Minibinder mutations against a Nitrososphaerota C2H2-type domain-containing protein

Target sequence: MELIRIRLNWRENATRLAAKLMERLAPLAIMPVIKHSEIVLDDTSAAEKPQLNQLYNLIPTLLRESGISYRSIRVFRDRIEVDDRKPARLSAEPELFICPHCGFVTPYEEEYWNHVKIHYIGF

Starting binder: GVPYYRARAYDPSVTEALADIAIERDGSLERFPDDDGNTVLEVTLPDRNGREYIVQVTFAKDPNPPNPLLSPAEAVRLVREIAAEIARR

A model of the two together, with the target as the first chain:
């Protein structure tokens, strides 16, 4: 499993967050190390690797305790990213829209919403 | 535009469940507020070819919304079904 990384996607000093992570994670032998713009969690001496869900819930608390304001937090398999603005993900458009209730598929957003509304009305 | 769903009563366990679904499929989960202060959970899910699909669930801030909305459990089940369908692509 790759090392977990935590990145603040703006010009924020990560030292305070890394220090808070050290307080919580060092007892588990997980050592935060700042490399460039990321905090890398060195778990080579740990009995268990850090769990992303636990970190995802912990980091907002540590940001608040560090006085660091943010807008969004995003978790991947191998990292957590924090942004001070809503991310611009307008270029990530789906090719297909898939109805989760019946499997209806269309490339057209308007057709998708017209179809899927039937399922929500029936809740 | 992205497909979006509306749910009621945000619950932190929903974030954990959706993050688990996303991470299992090598995707991502993002949490942010919308302009009205509702909690948005946005799941990005790749198919077999690495194409990314985005699903949003907006959790209403109002505890008594005027229209029927998904429960937190229904929202998790919905995203799990979408993830399974995308994985077959």
């Amino acid at each position: 499993m790759e090392l977990i990384r935590i990145r603040l996607n703006w010009r924020e000093n990560a030292t305070r967050l890394a220090a808070k992570l050290m307080e919580r994670l060092a007892p588990l032998a997980i050592m935060p190390v700042i490399k460039h713009s990321e905090i890398v969690l060195d778990d080579t001496s740990a009995a268990e690797k850090p769990q992303l869900n636990q970190l995802y819930n912990l980091i907002p608390t540590l940001l608040r305790e560090s006085g660091i304001s943010y807008r969004s937090i995003r978790v991947f398999r191998d990292r957590i990213e924090v942004d001070d603005r809503k991310p611009a993900r307008l270029s990530a458009e789906p090719e297909l829209f898939i109805c989760p209730h019946c499997g209806f598929v269309t490339p057209y957003e308007e057709e998708y919403w017209n179809h899927v509304k039937i399922h929500y009305i029936g809740f | 535009g992205v497909p979006y769903y509306r749910a009621r009563a945000y619950d932190p366990s929903v974030t954990e469940a959706l993050a688990d679904i996303a991470i299992e499929r090598d995707g991502s989960l993002e949490r942010f507020p919308d302009d009205d202060g509702n909690t948005v959970l946005e799941v990005t899910l790749p198919d077999r070819n690495g194409r990314e699909y985005i699903v949003q669930v907006t959790f209403a801030k109002d505890p008594n919304p005027p229209n029927p909305l998904l429960s937190p459990a229904e929202a998790v089940r919905l995203v799990r079904e979408i993830a399974a369908e995308i994985a077959r692509r």

All structures and binding effects described here were predicted by computation, and none was measured experimentally.

1. R31H and L70W were made in the starting binder, the first template (the best design so far). R31 had packed against target Y56 and I73, while L70 grazed target Y120. Predicted binding was much weaker, and both were dropped. H31 kept its backbone hydrogen bond to I73 but stopped packing there, perhaps for lack of reach. W70 remained peripheral.

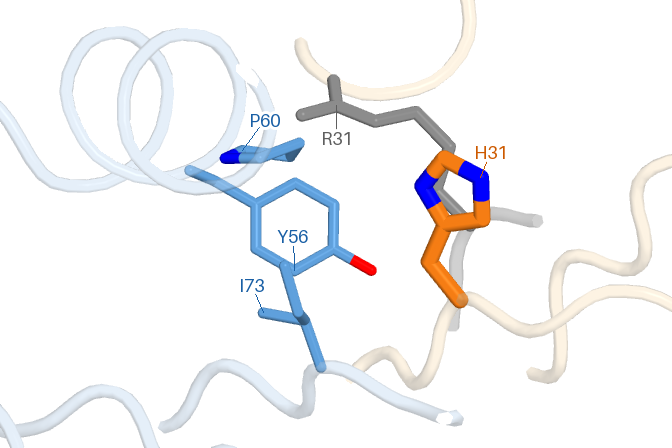
R31H with target Y56, P60 and I73, showing the old side chain in gray, the new in orange and target residues in blue. In every panel, a dashed line is a polar contact in that particular model; the text counts only contacts that most of the models share.

2. L29F and L70K changed a strand 2 leucine, which lay against target Y56 and paired with the target V75 backbone, and the loop leucine near target Y120. The pair was expected to hurt badly and was discarded. No reliable binding pose emerged, possibly because phenylalanine crowded the paired strands.

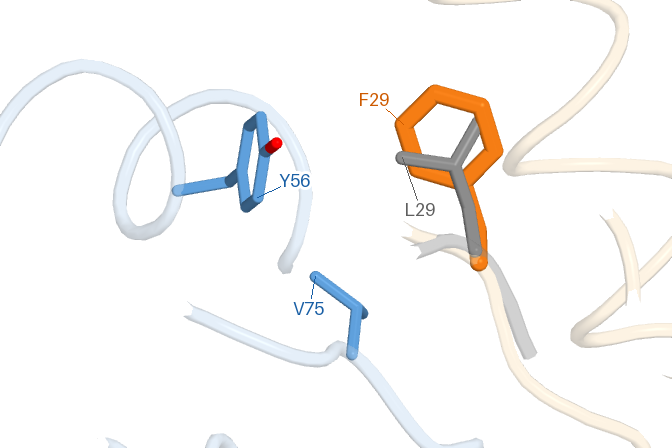
L29F beside target Y56 and V75.

3. E30N was combined with A84E. E30 had contacted target S72, R74 and P87, close to the like-charged target D83; A84 had no steady contact. Predicted binding was stronger, and this variant became the template. N30 hydrogen-bonded to the target I73 backbone, and binder E42 switched its salt bridge from target R89 to R74. Since E84 stayed off the target, the neutral amide at 30 was the likelier contributor.

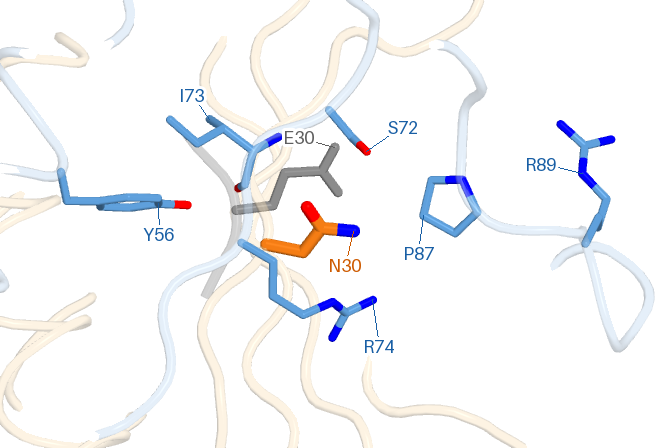
E30N among target S72, I73, R74, P87 and R89.

4. N30E and Y53W replaced the asparagine bonded to target I73 and a tyrosine then lacking steady contact. Predicted binding became much weaker, so the template stood. E30 gained a salt bridge to target R89 but lost the I73 bond, while W53 made no lasting contact. The charge pair may have been a poor exchange, though tryptophan could also have strained the binder.

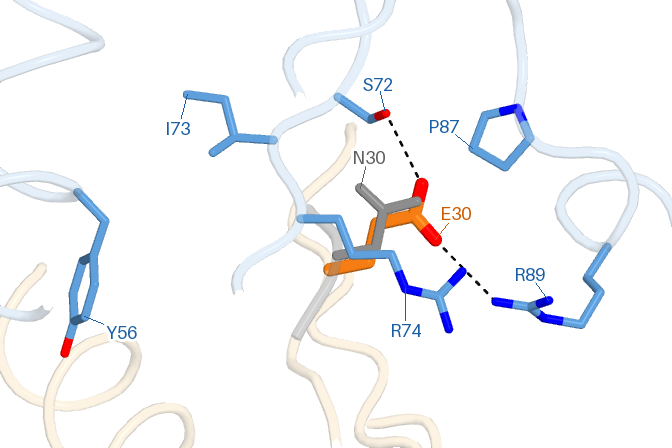
N30E among target S72, I73, R74, P87 and R89.

5. L29N altered the leucine against target Y56, and E74N a helix 2 position off the interface. They were predicted to be very harmful and were dropped. The binder could not be placed with confidence, suggesting that a polar amide substituted poorly for hydrophobic packing.

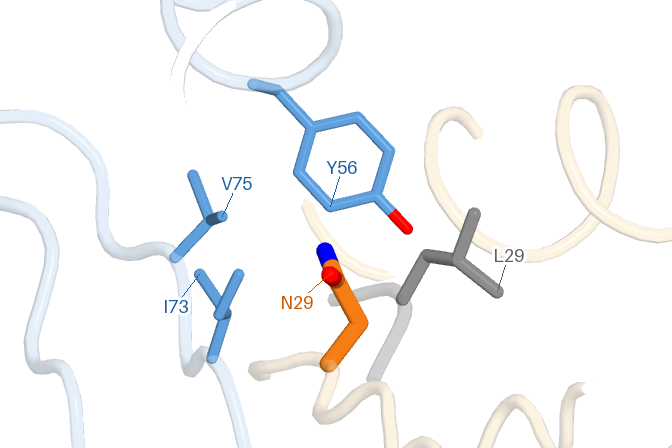
L29N near target Y56, I73 and V75.

6. L29V and N30E changed neighbours that had contacted target Y56 and V75, and target I73 and R74, respectively. Predicted binding was weaker, and neither was kept. V29 preserved the backbone pairing with V75 but lost Y56, probably being too short. E30 again sat near the negative charge of target D83.

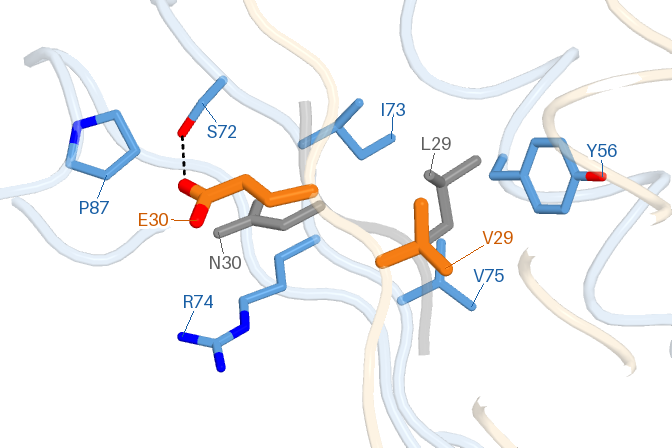
N30E and L29V with target Y56, S72, I73, R74 and V75.

7. R6A was paired with R31L. R6 had no steady contact, whereas R31 hydrogen-bonded to target Y56 and N57 and packed against target I73. The mutations were expected to hurt greatly and were set aside. L31 retained only the backbone bond to I73, consistent with a need for arginine's long, hydrogen-bonding side chain.

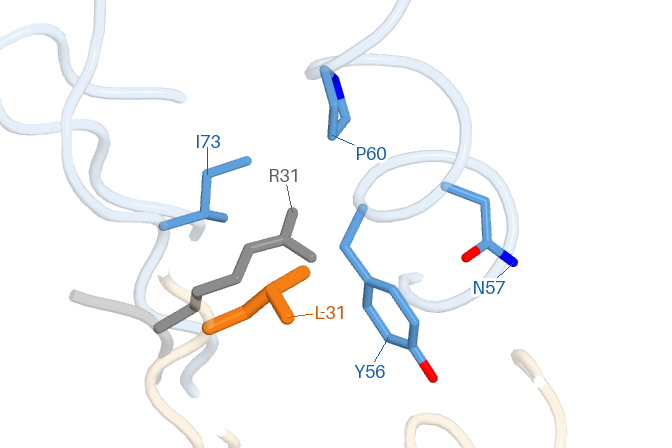
R31L near target Y56, N57, P60 and I73.

8. Y10I and E42D replaced a tyrosine brushing target N57 and the glutamate bridged to target R74. Predicted binding was far weaker, leaving the template unchanged. Neither new residue held a contact. Aspartate kept the charge but was one carbon shorter, so reach probably mattered at 42.

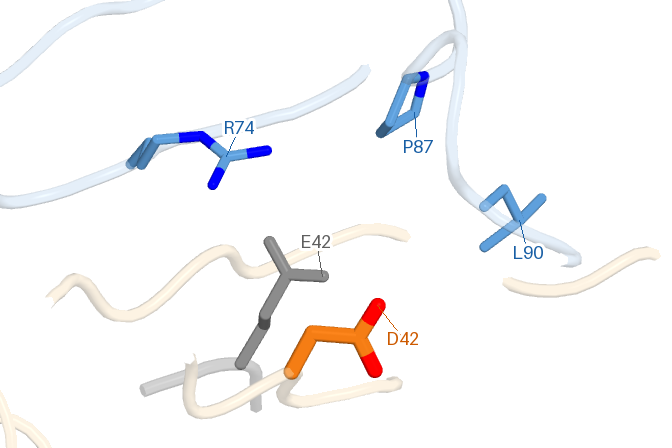
E42D near target R74, P87 and L90.

9. E16Y came with N30T. E16, in helix 1, had touched target N53 and hydrogen-bonded to target N57; N30 had bonded to target I73. This variant was predicted to bind much more weakly and was discarded. The binder shifted, Y16 only grazed N53, and T30 merely rested against target R74. Losing the hydrogen bonds may have loosened helix and strand alike.

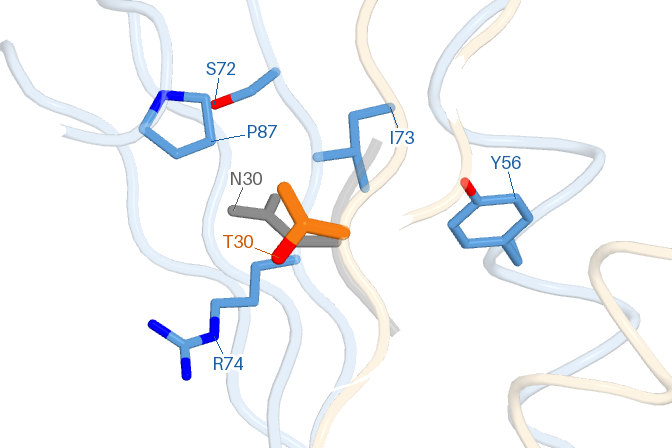
N30T among target S72, I73, R74 and P87.

10. Y5V and L29I changed residues lying against target Y112 and Y56, respectively. Predicted to be very harmful, they were not kept. No dependable pose was found. Isoleucine's branch near the backbone may have fitted poorly, but the lost aromatic ring at 5 could equally have mattered.

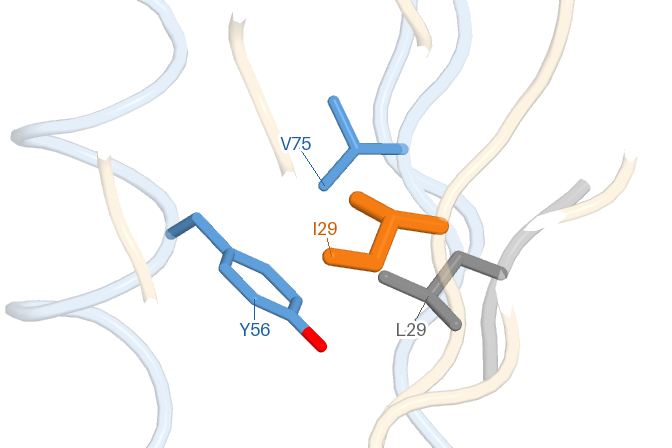
L29I beside target Y56 and V75.

11. E42R reversed the charge that had paired with target R74, and Q56E changed a strand 4 residue without steady contact. Together they were expected to help, and the variant became the template. R42 hydrogen-bonded to the target A88 backbone, and both new side chains packed against target L90. Their reach to this loop plausibly outweighed the lost salt bridge, although neither was tested alone.

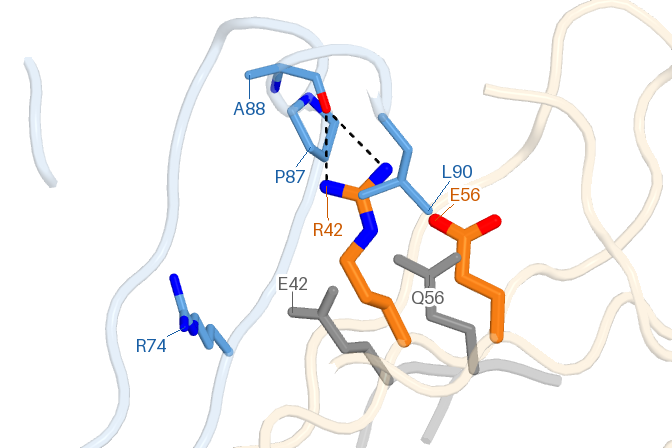
E42R and Q56E with target R74, P87, A88 and L90.

12. A7L and A19V enlarged two alanines, the first off the interface and the second against target N53. Predicted binding was much weaker, and both were dropped. The complex had no reliable arrangement. Valine may have crowded the helix 1 contact, or leucine disturbed the binder's fold.

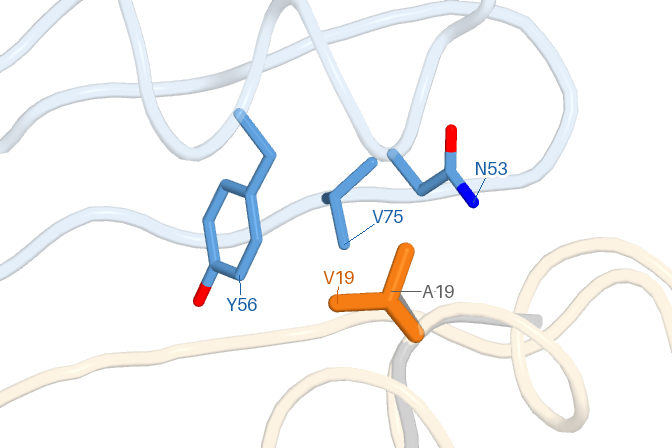
A19V near target N53, Y56 and V75, with the variant laid onto the template's pose.

13. D26Y and R89W replaced an aspartate bridged to target R77 and the terminal arginine on target L96. They were expected to hurt, and the template stood. Y26 packed against R77, and W89 spread across target L96, V105, T106 and P107. The added packing apparently did not repay the loss of the salt bridge and of binder R31's side-chain bonds to target Y56 and N57.

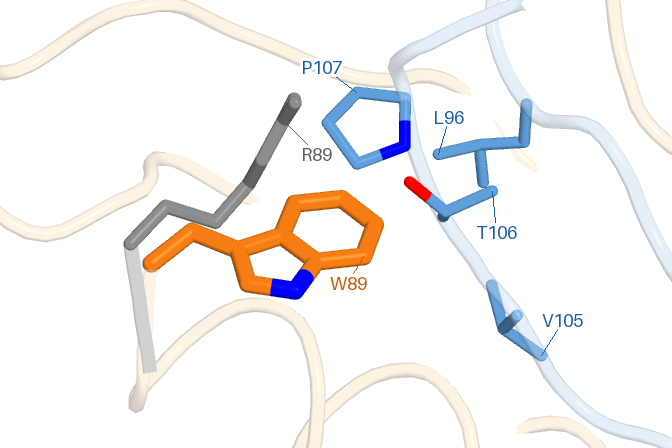
R89W with target L96, V105, T106 and P107.

14. A19V and Y53W changed residues resting on target N53 and E95, respectively. Much weaker binding was predicted, and neither was retained. No trustworthy pose resulted. Both mutations had appeared in earlier unfavourable pairs, so extra bulk at either site could have been responsible.

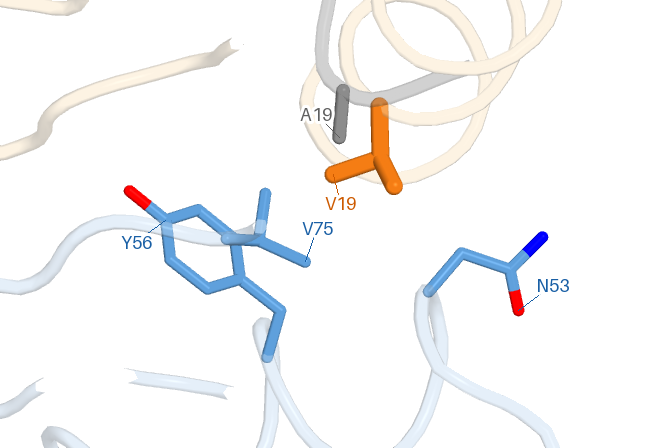
A19V near target N53, Y56 and V75.

15. R31L and R42I replaced the arginine contacting target Y56, N57 and I73 and the one reaching target A88 and L90. The pair was predicted to be very harmful and was dropped. L31 kept only its backbone pairing, and I42 had no steady contact. Presumably these shorter hydrocarbon chains supplied neither the reach nor the hydrogen bonds.

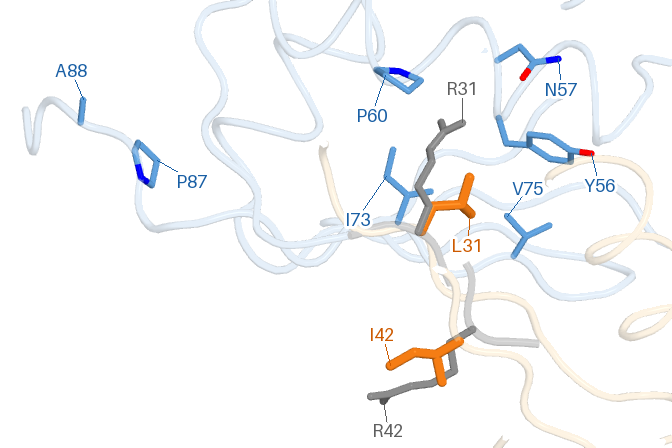
R31L and R42I with target Y56, N57, I73, P87 and A88.

16. G27N and D35S altered a loop glycine skimming target V75 to R77 and an aspartate bridged to target K86. Predicted binding was far weaker, so both were discarded. The binder moved, leaving N27 grazing target V75 and F76, and S35 grazing target E111. Losing either the charge pair or glycine's flexibility could have caused this.

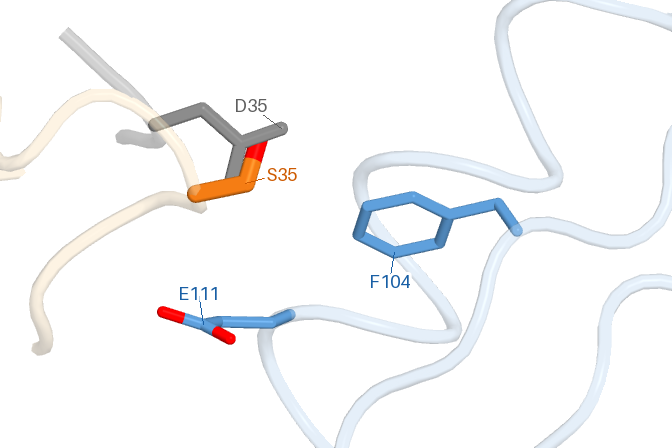
D35S near target F104 and E111, with the old binder laid onto the new pose.

17. E16L and E56N replaced the glutamate on target N53 and N57 and the one on target L90. They were expected to hurt severely and were not kept. In a shifted pose, L16 packed against target N53, Q54 and N57 without the N57 hydrogen bond, and binder N56 lost L90. Hydrophobic contact seemed a poor substitute on this amide-rich helix.

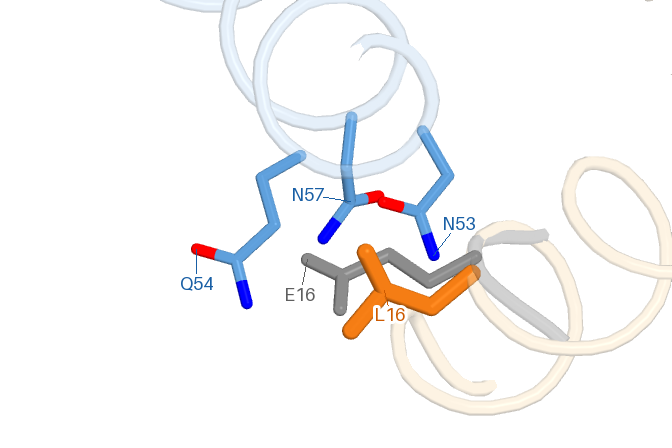
E16L with target N53, Q54 and N57, with the old binder laid onto the new pose.

18. E56L changed the glutamate on target L90, and L78V the helix 2 leucine on target I98 and P100. Predicted binding was much weaker, and the template stayed. The pose shifted, and neither new residue held a contact. Valine was probably too short for that hydrophobic patch, and hydrophobicity alone appeared insufficient at 56.

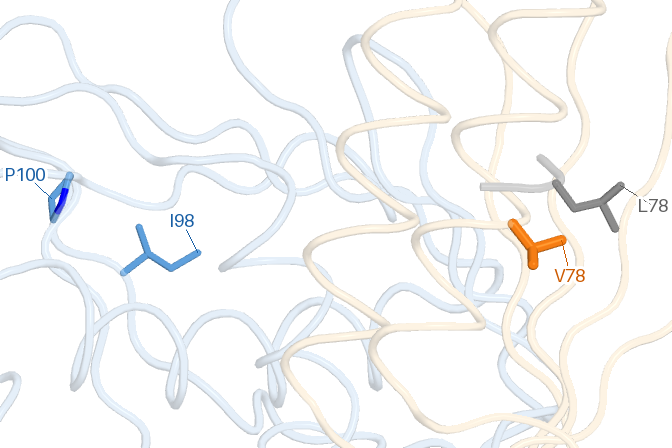
L78V beside target I98 and P100.

19. Y4I and L29A reduced side chains that had lain against target W113 and Y56, respectively. The combination was predicted to be very harmful and was dropped. No pose could be assigned with confidence, plausibly because packing against both aromatic residues was lost.

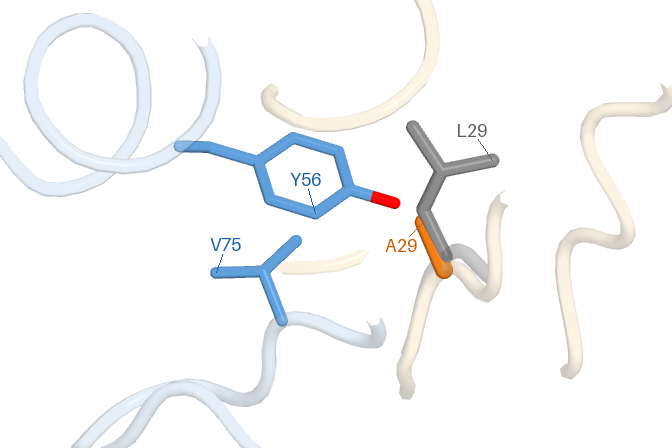
L29A near target Y56 and V75, with the variant laid onto the template's pose.

Variant 11 was the best overall, carrying E30N, E42R, Q56E and A84E. Its interface was modelled with confidence, and its predicted binding was much stronger than the starting binder's.

Final binder: GVPYYRARAYDPSVTEALADIAIERDGSLNRFPDDDGNTVLRVTLPDRNGREYIVEVTFAKDPNPPNPLLSPAEAVRLVREIAEEIARR

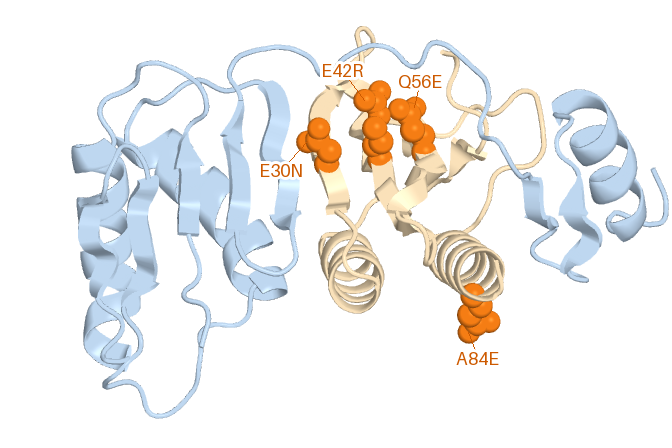
The whole final complex, with the target pale blue, the binder pale orange and side chains that differ from the start as orange spheres.

The predictions favoured a binder strand paired with target I73 and V75, carrying leucine at 29 against target Y56, neutral asparagine at 30 against target R74, and arginine at 31 bonding to target Y56 and N57. In binder helix 1, they favoured a hydrogen-bonding glutamate at 16 and a small alanine at 19. Binder R42 and E56 reached the target loop around L90, binder L78 covered target I98 and P100, and binder Y4 and Y5 met aromatic target residues. Aspartates at binder positions 26 and 35 complemented target R77 and K86.

The predictions argued against replacing binder L29, restoring a negative charge at 30, shortening 31, 42 or 78, enlarging 19 or 53, and trading polar contacts for hydrophobic bulk. Because mutations were always made in pairs, these single-position preferences remained inferences.